Fitting an antibody to a helix and a strand of barstar

A site that mixes greasy side chains, charged groups and exposed backbone asks a binder to cover the first while finding polar partners for the rest. This site on Testudinibacter barstar, an inhibitor of the ribonuclease barnase, offers all three: a helix bearing leucine among acids and amides lies beside a largely hydrophobic strand. The binder is an antibody Fv, made of heavy and light variable domains.

Target sequence: MEIVLNGDNISCETDFYNELCSQNPDFGFYFGRNLSALKDYIGLLDGYTIKWLNHNRSKNKLMGDYDKIINIFLDRNENILKKELGEHRIINLILC

Starting antibody: VH: QVQLVQSGGGLVQPGGSLRVSCAASGFTFSDYAMDWVRQAPGKGFEWVGRSGSKTDNFTTEYAASVRGRFTISRHTSEDLLYLELNTVKTEDTAVYFCARAPEINYSGVRMPGPLDIWGQGTMVTVSS VL: DIQMTQSPSSVSASVGDRVIITCRASQGIYKLLAWYQQKPGRAPRLLIYDASKLESGVPSRFSGRGSGTEFTLTINSLQPEDFATYYCQQGYSTPYTFGGGTKVEIK

Predicted structure:
């Protein structure tokens, strides 16, 4: 599964969640669209490849929230590795 | 041979300006993030800033201590990295190093990594 | 900013000794930590990246370990060329801060 995020259109953390929800219907109505909700729901992205095009434009607008989002992906992948859940479940985040 | 060769530097008065240059060879310059790091005499290191790779459209980032005063830029066709120091202060006195940050894949996230190739350093002295 | 606290500030050691240098981050940084060696008047050399991965061309007597907030660099059987100052650097968030350094001196 592949998700392509247009970094030109991500100016706040809500924009990031909107992009993810538009491409993964399993997030559902109750997804809270914040960092805590992303952390709770991150497993729905297991095995995805996510290309974040023009990520530096997003980074400039997101400021410190950019790093917090990246860290949620890191936390999930570290847990997959530590619990030996399988390399096929690693979320591949490509910062373009 | 992969290398970074620095030039420029020297003595500058407080409030003045100076440019330090870094010439890359032996690798595809535009494919790498490039950092500036400084070391005050007898002290440790301070990260100064980064020019992202071509993938990042060479977007720059700066430490708060130099933001608004220093400018990082590239002359990509000549494989040159620049640091322009403006409105310098005595606390800017240091050896300035350019360094290369290769892309790493850390737990599925591709990002610039640690500094694998360093220039020889260029002394900048800000004297009152 | 993430504070990187390195200890000890200096070590007097003999050839053949084991040397252990520690680095502590003020918050979790996963394994996004590098170790560098610097000899006087020289540029630093990358030794270890991702906390424990040995850079190409670095002798196997160097090893790193740790994650989260606590990290160590170990030099097994110190050699004459290992007398230098060692620095850690976090790669987790800007500014990418360094530890204060550990000078390894001949006893």
């Amino acid at each position: 599964m592949e998700i392509v995020l247009n970094g030109d259109n991500i100016s706040c953390e809500t924009d990031f969640y909107n992009e993810l929800c538009s491409q993964n219907p399993d997030f559902g109505f109750y997804f809270g669209r914040n960092l805590s909700a992303l952390k709770d729901y991150i497993g729905l992205l297991d095995g995805y490849t996510i290309k974040w095009l023009n990520h530096n434009r997003s980074k400039n607008k997101l400021m410190g929230d950019y790093d917090k989002i990246i860290n949620i992906f890191l936390d999930r992948n570290e847990n997959i590795l530590k619990k030996e859940l399988g390399e096929h479940r690693i979320i591949n985040l490509i910062l373009c | 041979q992969v290398q970074l060769v620095q030039s420029g530097g020297g003595l500058v008065q407080p409030g003045g300006s100076l440019r330090v240059s870094c010439a890359a060879s032996g690798f595809t310059f535009s494919d790498y993030a490039m950092d500036w790091v400084r070391q005050a005499p007898g002290k440790g290191f301070e990260w100064v800033g980064r020019s992202g790779s071509k993938t990042d459209n060479f977007t720059t980032e700066y430490a708060a201590s130099v933001r608004g005063r220093f400018t990082i830029s590239r002359h990509t066709s000549e494989d040159l990295l620049y640091l322009e120091l403006n409105t310098v202060k005595t606390e800017d006195t240091a050896v300035y190093f350019c360094a290369r940050a290769p892309e790493i894949n850390y737990s599925g996230v591709r990002m610039p990594g640690p500094l694998d190739i360093w220039g020889q350093g260029t002394m900048v002295t800000v004297s009152s | 900013d993430i504070q990187m606290t390195q200890s000890p500030s200096s070590v007097s050691a003999s050839v053949g000794d084991r040397v252990i240098i520690t680095c502590r981050a003020s918050q979790g940084i996963y394994k996004l930590l590098a170790w560098y060696q610097q000899k006087p008047g020289r540029a630093p050399r990358l030794l270890i990246y991702d906390a424990s991965k040995l850079e190409s061309g670095v002798p196997s007597r160097f090893s790193g370990r740790g994650s989260g907030t606590e990290f160590t660099l170990t030099i097994n059987s110190l050699q004459p060329e290992d007398f230098a100052t060692y620095y850690c650097q976090q790669g987790y968030s800007t500014p990418y801060t360094f530890g204060g350094g550990t000078k390894v001196e001949i006893k």

All complexes here are modeled, so the binding outcomes are predictions rather than measurements. Numbering runs sequentially along each chain and follows no antibody scheme.

At the start, the heavy chain's third binding loop, CDR-H3, bridges helix and strand. Heavy Gly108 and Arg110 form backbone hydrogen bonds with target Leu93, while heavy Val109 nestles against target Leu74, Leu93 and Leu95. Heavy Tyr106 and light Tyr30 rest on the helix.

1. Heavy Ser53Asn changes a CDR-H2 serine that has no stable contact with the target. The substitution is predicted to favor binding, and it is carried forward. The asparagine finds no lasting partner on the target either, so direct contacts do not explain the gain.

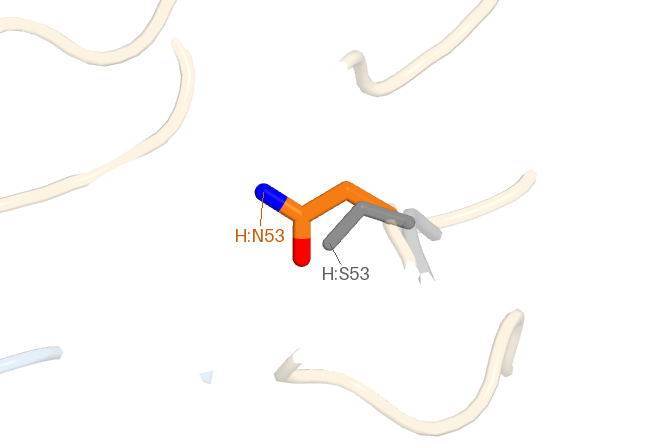
Heavy Ser53Asn, with the old binder overlaid on the new pose, the old side chain gray and the new one orange; target residues, blue in close-ups, are too distant to appear here. Throughout, dashed lines are the polar contacts of just the one model drawn; the text goes by what most predictions agree on, which may be fewer bonds.

2. Light Tyr92Ala removes a CDR-L3 ring that leans on target Lys59, from a residue that also hydrogen bonds to target Lys59 and Asp67. This mutant should bind far less tightly than the best design so far. It cannot be placed on the target reliably, and a likely reason is that a methyl group replaces neither the ring's surface nor its hydroxyl.

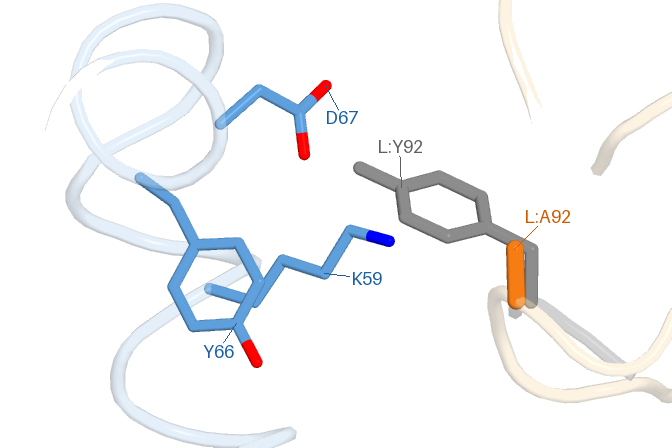
Light Tyr92Ala beside target Lys59, Tyr66 and Asp67.

3. Heavy Tyr106Phe and heavy Gly108Tyr arrive together in CDR-H3, where the old tyrosine touches target Leu74 and the glycine pairs with the backbone of target Leu93. Predicted affinity worsens sharply. Heavy Phe106 has no steady contact, heavy Tyr108 meets target Leu81 instead of pairing with the strand, and heavy Ser107 loses its backbone bond to target Asn77. New contacts from light Thr94 and Tyr96 to target Asn56 do not compensate. Bulk in place of glycine may displace the loop, but neither substitution is tested alone.

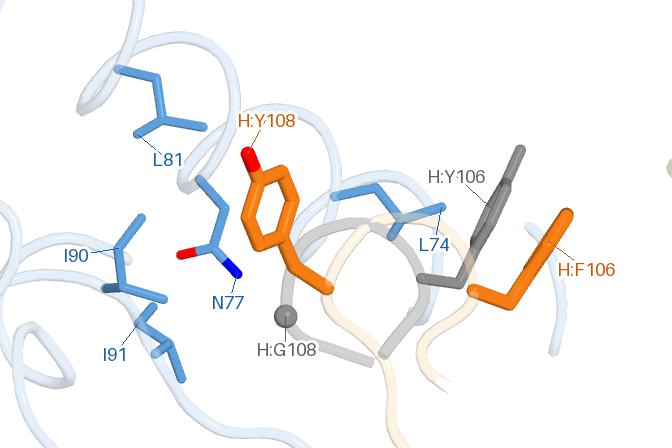
Heavy Tyr106Phe and Gly108Tyr with target Leu74, Asn77, Leu81, Ile90 and Ile91.

4. Heavy Arg110Phe replaces a CDR-H3 residue that lies against target Ile94 and, in the best design so far, makes backbone bonds with target Leu93 and Leu95. Compared with that design, it produces much looser predicted binding. No trustworthy pose emerges. Phenylalanine has the same backbone groups, so perhaps its rigid ring fits poorly where the flexible arginine lies along the strand.

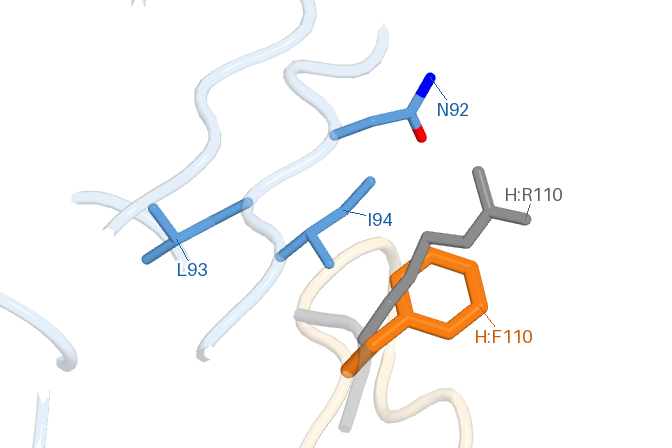
Heavy Arg110Phe alongside target Asn92, Leu93 and Ile94.

5. Light Tyr30Pro alters a CDR-L1 residue that covers target Asn71 and Leu74 and hydrogen bonds to target Asn71 and the backbone of target Asp67. With proline in place, the target is expected to be engaged far worse. The model settles on no dependable arrangement. Losing the tyrosine's reach and hydroxyl is a plausible cause, and proline may also bend the loop.

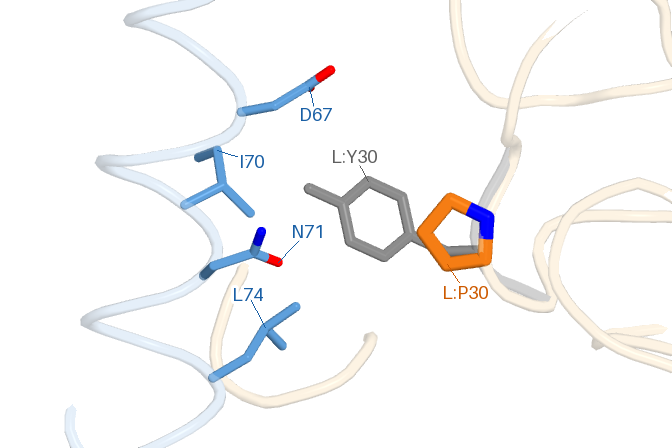
Light Tyr30Pro, overlaid on the earlier design's pose, with target Asp67, Ile70, Asn71 and Leu74.

6. Heavy Asp56Asn turns an acid into an amide at a CDR-H2 position touching Cys96, the last residue of the target sequence. Our model suggests that this enhances recognition, and the mutant becomes the best design so far. Heavy Asn56 keeps the packing and adds hydrogen bonds to target Asn56 and the backbone of target Cys96. An amide can donate hydrogen bonds where a carboxylate only accepts them, which probably suits this spot, as may the loss of negative charge near the chain's end.

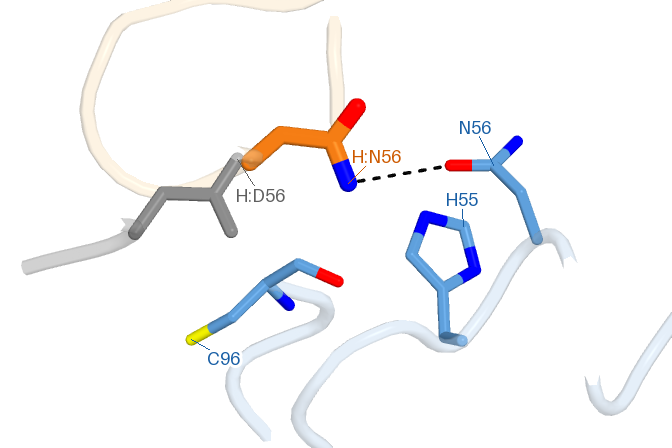
Heavy Asp56Asn with target His55, Asn56 and Cys96.

7. Heavy Asn56Tyr exchanges that new amide, bonded to target Asn56 and Cys96, for an aromatic ring. The substitution is computed to strongly disfavor binding, so asparagine stays. The tyrosine lies against target Ile94 and Cys96 without either hydrogen bond, and the pose shifts. Light Tyr92 gains contacts with target Lys59 and Asp67, but heavy Thr59 leaves target Asn56, and light Tyr30 loses its bonds to target Asn71 and Asp75. The position seems to suit a compact, neutral hydrogen bonder.

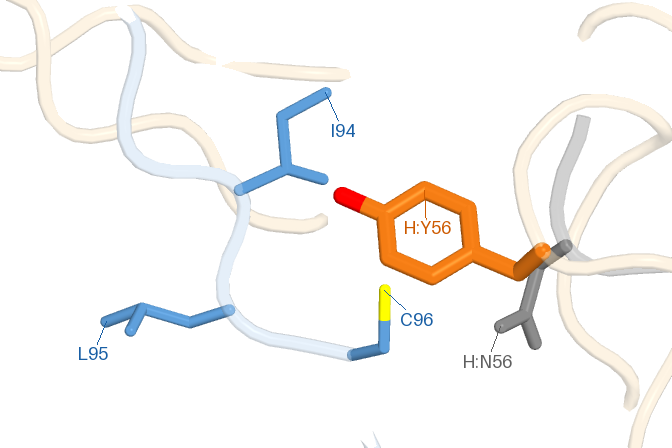
Heavy Asn56Tyr, with the old binder overlaid on the new pose, near target Ile94, Leu95 and Cys96.

8. Heavy Asn57Asp puts a charge on the next CDR-H2 residue, which only grazes target Asn54. The mutant is expected to bind much less tightly than the best design so far. The aspartate holds no stable contact, heavy Asn56 loses its hydrogen bonds, and heavy Thr59 comes away from target Asn56. An acid here may unsettle the loop, showing how a peripheral residue can matter through its neighbors.

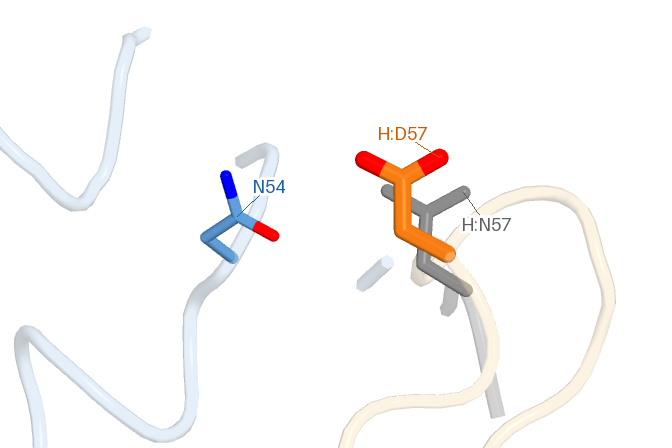
Heavy Asn57Asp near target Asn54.

9. Heavy Thr55Asn and heavy Ser107Ala change two loops at once. The CDR-H2 threonine brushes target Cys96, while the CDR-H3 serine hydrogen bonds to target Glu78 and, through its backbone, to target Asn77. Predicted affinity improves, and both substitutions are kept. Heavy Asn55 still only skims the cysteine, and heavy Ala107 retains the backbone bond while giving up the one to the glutamate. The serine hydroxyl appears dispensable, but the contacts do not explain the gain, and neither substitution can claim it alone.

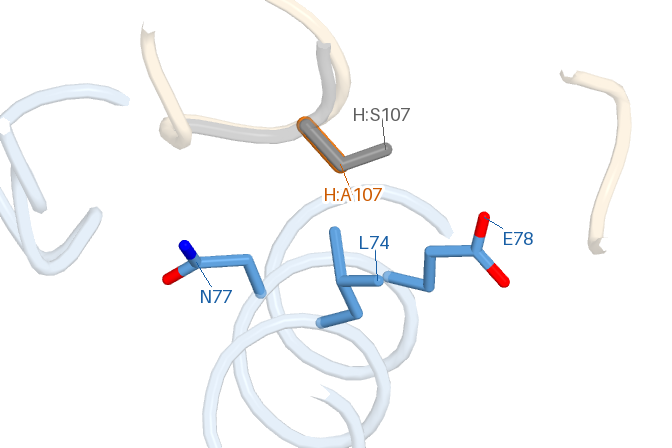
Heavy Ser107Ala with target Leu74, Asn77 and Glu78.

10. Light Tyr30Thr shortens a side chain that now stretches across target Asn71, Leu74, Asp75 and Glu78, hydrogen bonding to the asparagine and the aspartate. Compared with the best design so far, it gives far looser modeled binding. The resulting pose is uncertain. Threonine has a hydroxyl, but probably holds it too close to the backbone to reach the same partners.

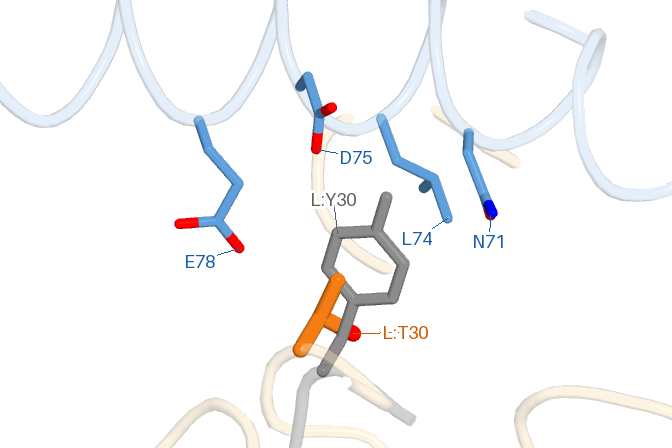
Light Tyr30Thr facing target Asn71, Leu74, Asp75 and Glu78.

11. Light Tyr30Ser puts a small, unbranched alcohol in place of the same helix-spanning ring. With serine there, the target is predicted to be engaged much worse. The serine makes only glancing contact with target Asn71, Leu74 and Glu78, and light Tyr92 loses a hydrogen bond to target Asn71. A hydroxyl without the ring to position it seems to be of little use.

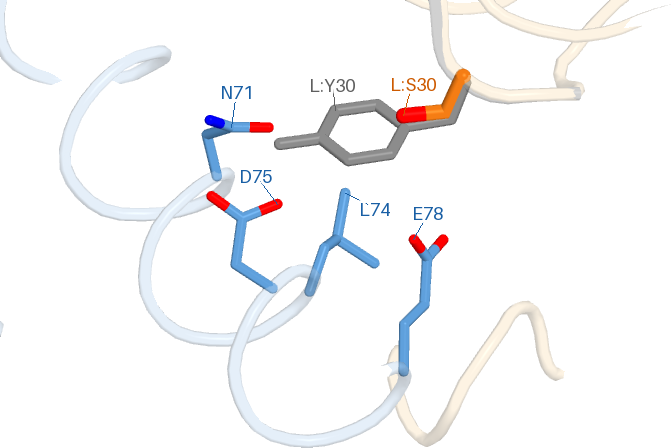
Light Tyr30Ser with target Asn71, Leu74, Asp75 and Glu78.

12. Light Tyr30Asp and light Ser93Thr replace the tyrosine bonded to target Asn71 and Asp75 and a CDR-L3 serine bonded to target Asp67. Our model suggests that the pair greatly hinders recognition. It yields no reliable complex to inspect. A short acid facing target Asp75 and Glu78 could be repelled, though the threonine's extra methyl group may also contribute.

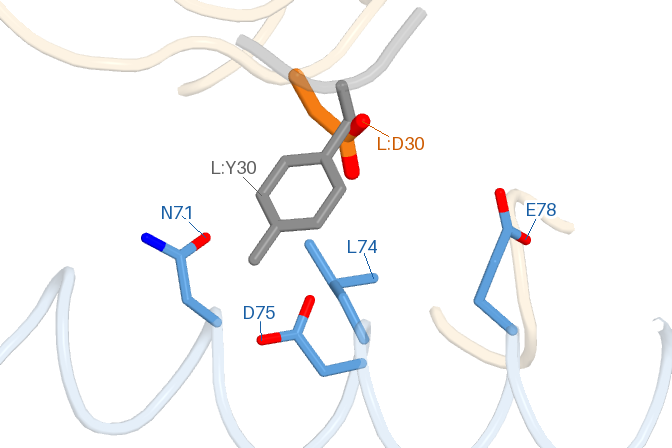
Light Tyr30Asp beside target Asn71, Leu74, Asp75 and Glu78.

13. Light Ser93Glu changes only the serine that hydrogen bonds to target Asp67. This substitution is predicted to disfavor binding heavily. The antibody's placement is left in doubt, but the chemistry suggests a cause: a small hydrogen bond donor gives way to a longer, negatively charged side chain next to another acid.

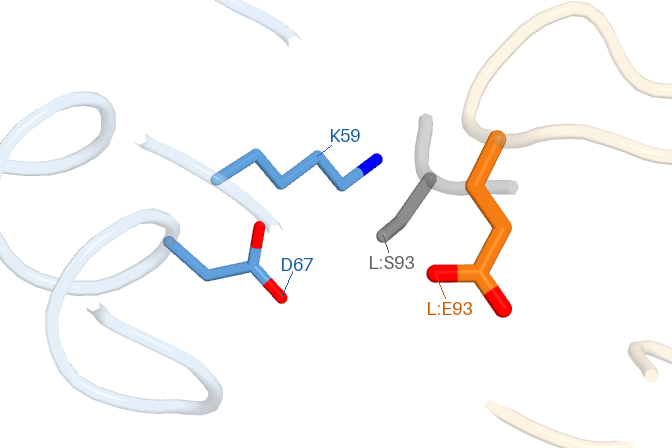
Light Ser93Glu with target Lys59 and Asp67.

14. Heavy Gly108Leu and light Tyr92Ile introduce branched hydrocarbons on both chains. The glycine pairs with the backbone of target Leu93, and the tyrosine now rests on target Asp67 and Asn71, hydrogen bonding to the latter. By prediction, the mutant should bind far less tightly than the best design so far. No convincing pose is found. Crowding at the strand and loss of the tyrosine's contacts are both plausible, and their effects cannot be separated.

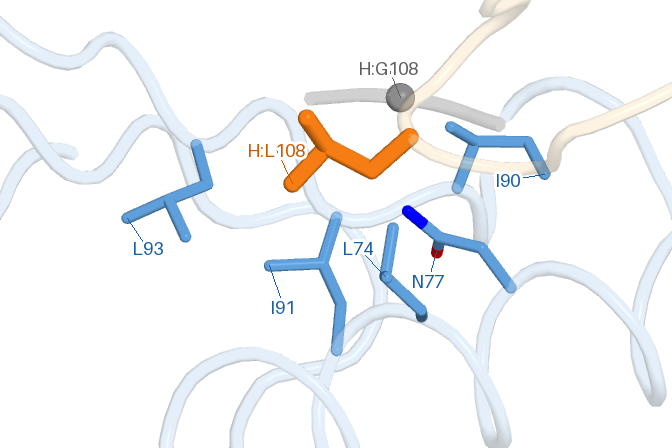
Heavy Gly108Leu among target Leu74, Asn77, Ile90, Ile91 and Leu93.

15. Heavy Val109Phe enlarges the CDR-H3 side chain that sits among target Leu74, Leu93 and Leu95. Computed affinity worsens, though not drastically. The ring keeps the first two leucines and reaches target Ile70 and Phe73, but gives up target Leu95. Elsewhere, heavy Tyr106 gains packing against target Glu78, and light Ser93 loses its bond to target Asp67. The patch seems to admit a larger hydrophobe only at some cost to the surrounding fit.

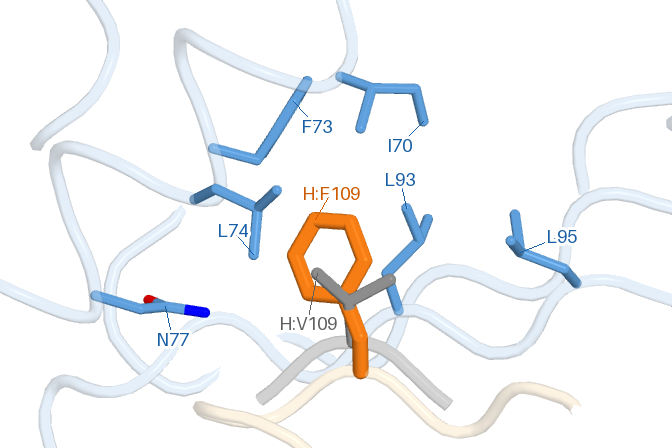
Heavy Val109Phe with target Ile70, Phe73, Leu74, Asn77, Leu93 and Leu95.

16. Light Tyr30Leu offers a purely hydrophobic replacement for the tyrosine that covers the helix and bonds to target Asn71 and Asp75. Set against the best design so far, it produces much looser predicted binding. Leucine still touches target Leu74 and Glu78 but makes neither hydrogen bond. Although heavy Tyr106 gains packing against target Glu78, heavy Asn56 lets go of target Cys96 and heavy Val109 of target Leu95. Greasy contact alone apparently cannot stand in for a ring with a polar tip.

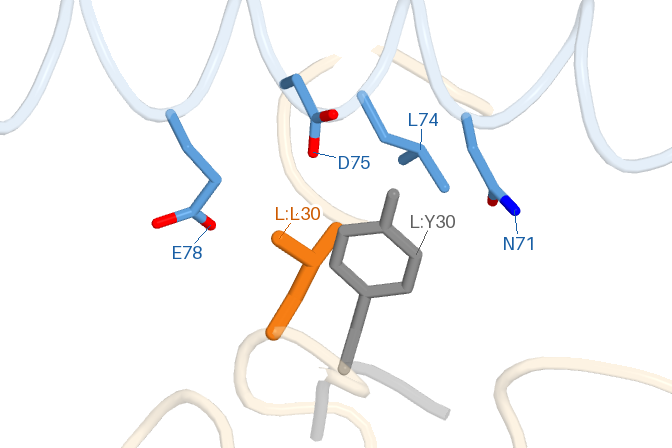
Light Tyr30Leu alongside target Asn71, Leu74, Asp75 and Glu78.

17. Heavy Gly108Pro puts a ring into the CDR-H3 backbone where it pairs with target Leu93. With this substitution in place, the target is expected to be engaged far worse than by the best design so far. The model cannot position the mutant with any certainty. Proline lacks a backbone NH, adds bulk and restricts the loop's angles, any of which could spoil the close approach that glycine allows.

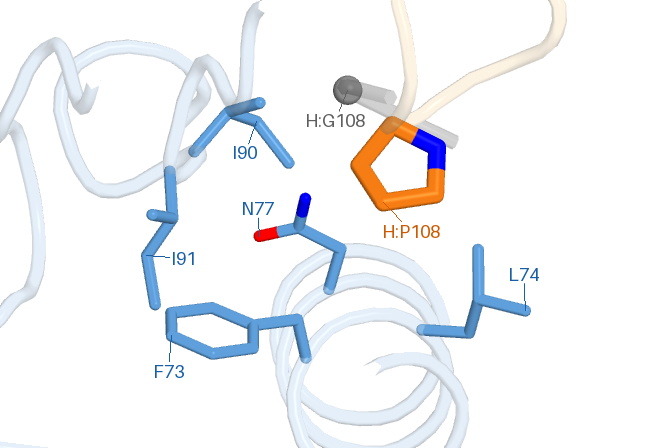
Heavy Gly108Pro with target Phe73, Leu74, Asn77, Ile90 and Ile91.

The best design overall is mutant 9, which carries heavy Ser53Asn, Thr55Asn, Asp56Asn and Ser107Ala with an unchanged light chain. It is predicted to bind far better than the starting antibody, and its interface is modeled with confidence.

Final antibody: VH: QVQLVQSGGGLVQPGGSLRVSCAASGFTFSDYAMDWVRQAPGKGFEWVGRSGNKNNNFTTEYAASVRGRFTISRHTSEDLLYLELNTVKTEDTAVYFCARAPEINYAGVRMPGPLDIWGQGTMVTVSS VL: DIQMTQSPSSVSASVGDRVIITCRASQGIYKLLAWYQQKPGRAPRLLIYDASKLESGVPSRFSGRGSGTEFTLTINSLQPEDFATYYCQQGYSTPYTFGGGTKVEIK

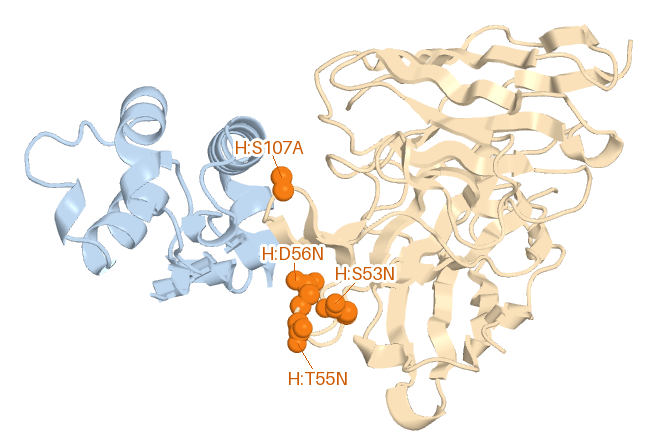
The whole final complex, with the target pale blue, the binder pale orange and the side chains that differ from the start as orange spheres.

What this target wants, according to the predictions, begins with a CDR-H3 backbone that lies close to its strand. The models favor glycine at heavy 108 and arginine at heavy 110, both paired with target Leu93, and a modest hydrophobe, valine, at heavy 109 among the target's leucines. Heavy Tyr106 covers target Leu74 and bonds to target Glu78, while alanine suffices at heavy 107, where the backbone binds target Asn77.

Along the helix, the predictions favor tyrosines that both pack and hydrogen bond: light Tyr30 reaching target Asn71 and Asp75, and light Tyr92 resting on target Asp67 and Asn71. A small donor, serine, suits light 93 beside target Asp67. In CDR-H2 they favor neutral amides, most clearly heavy Asn56, which links target Asn56 and Cys96. Asparagine is also preferred at heavy 53 and 57, despite little or no direct contact. Heavy Thr59, heavy Glu61 and light Thr94 complete the interface around target Asn56 and Lys59, with the glutamate forming a salt bridge to the lysine, although no mutant tests them.

The predictions argue against acids at heavy 56, heavy 57 and light 93, and against aromatic rings at heavy 56, 109 and 110. They also disfavor proline, and probably bulk in general, at heavy 108, along with every smaller replacement tried for light Tyr30 and Tyr92.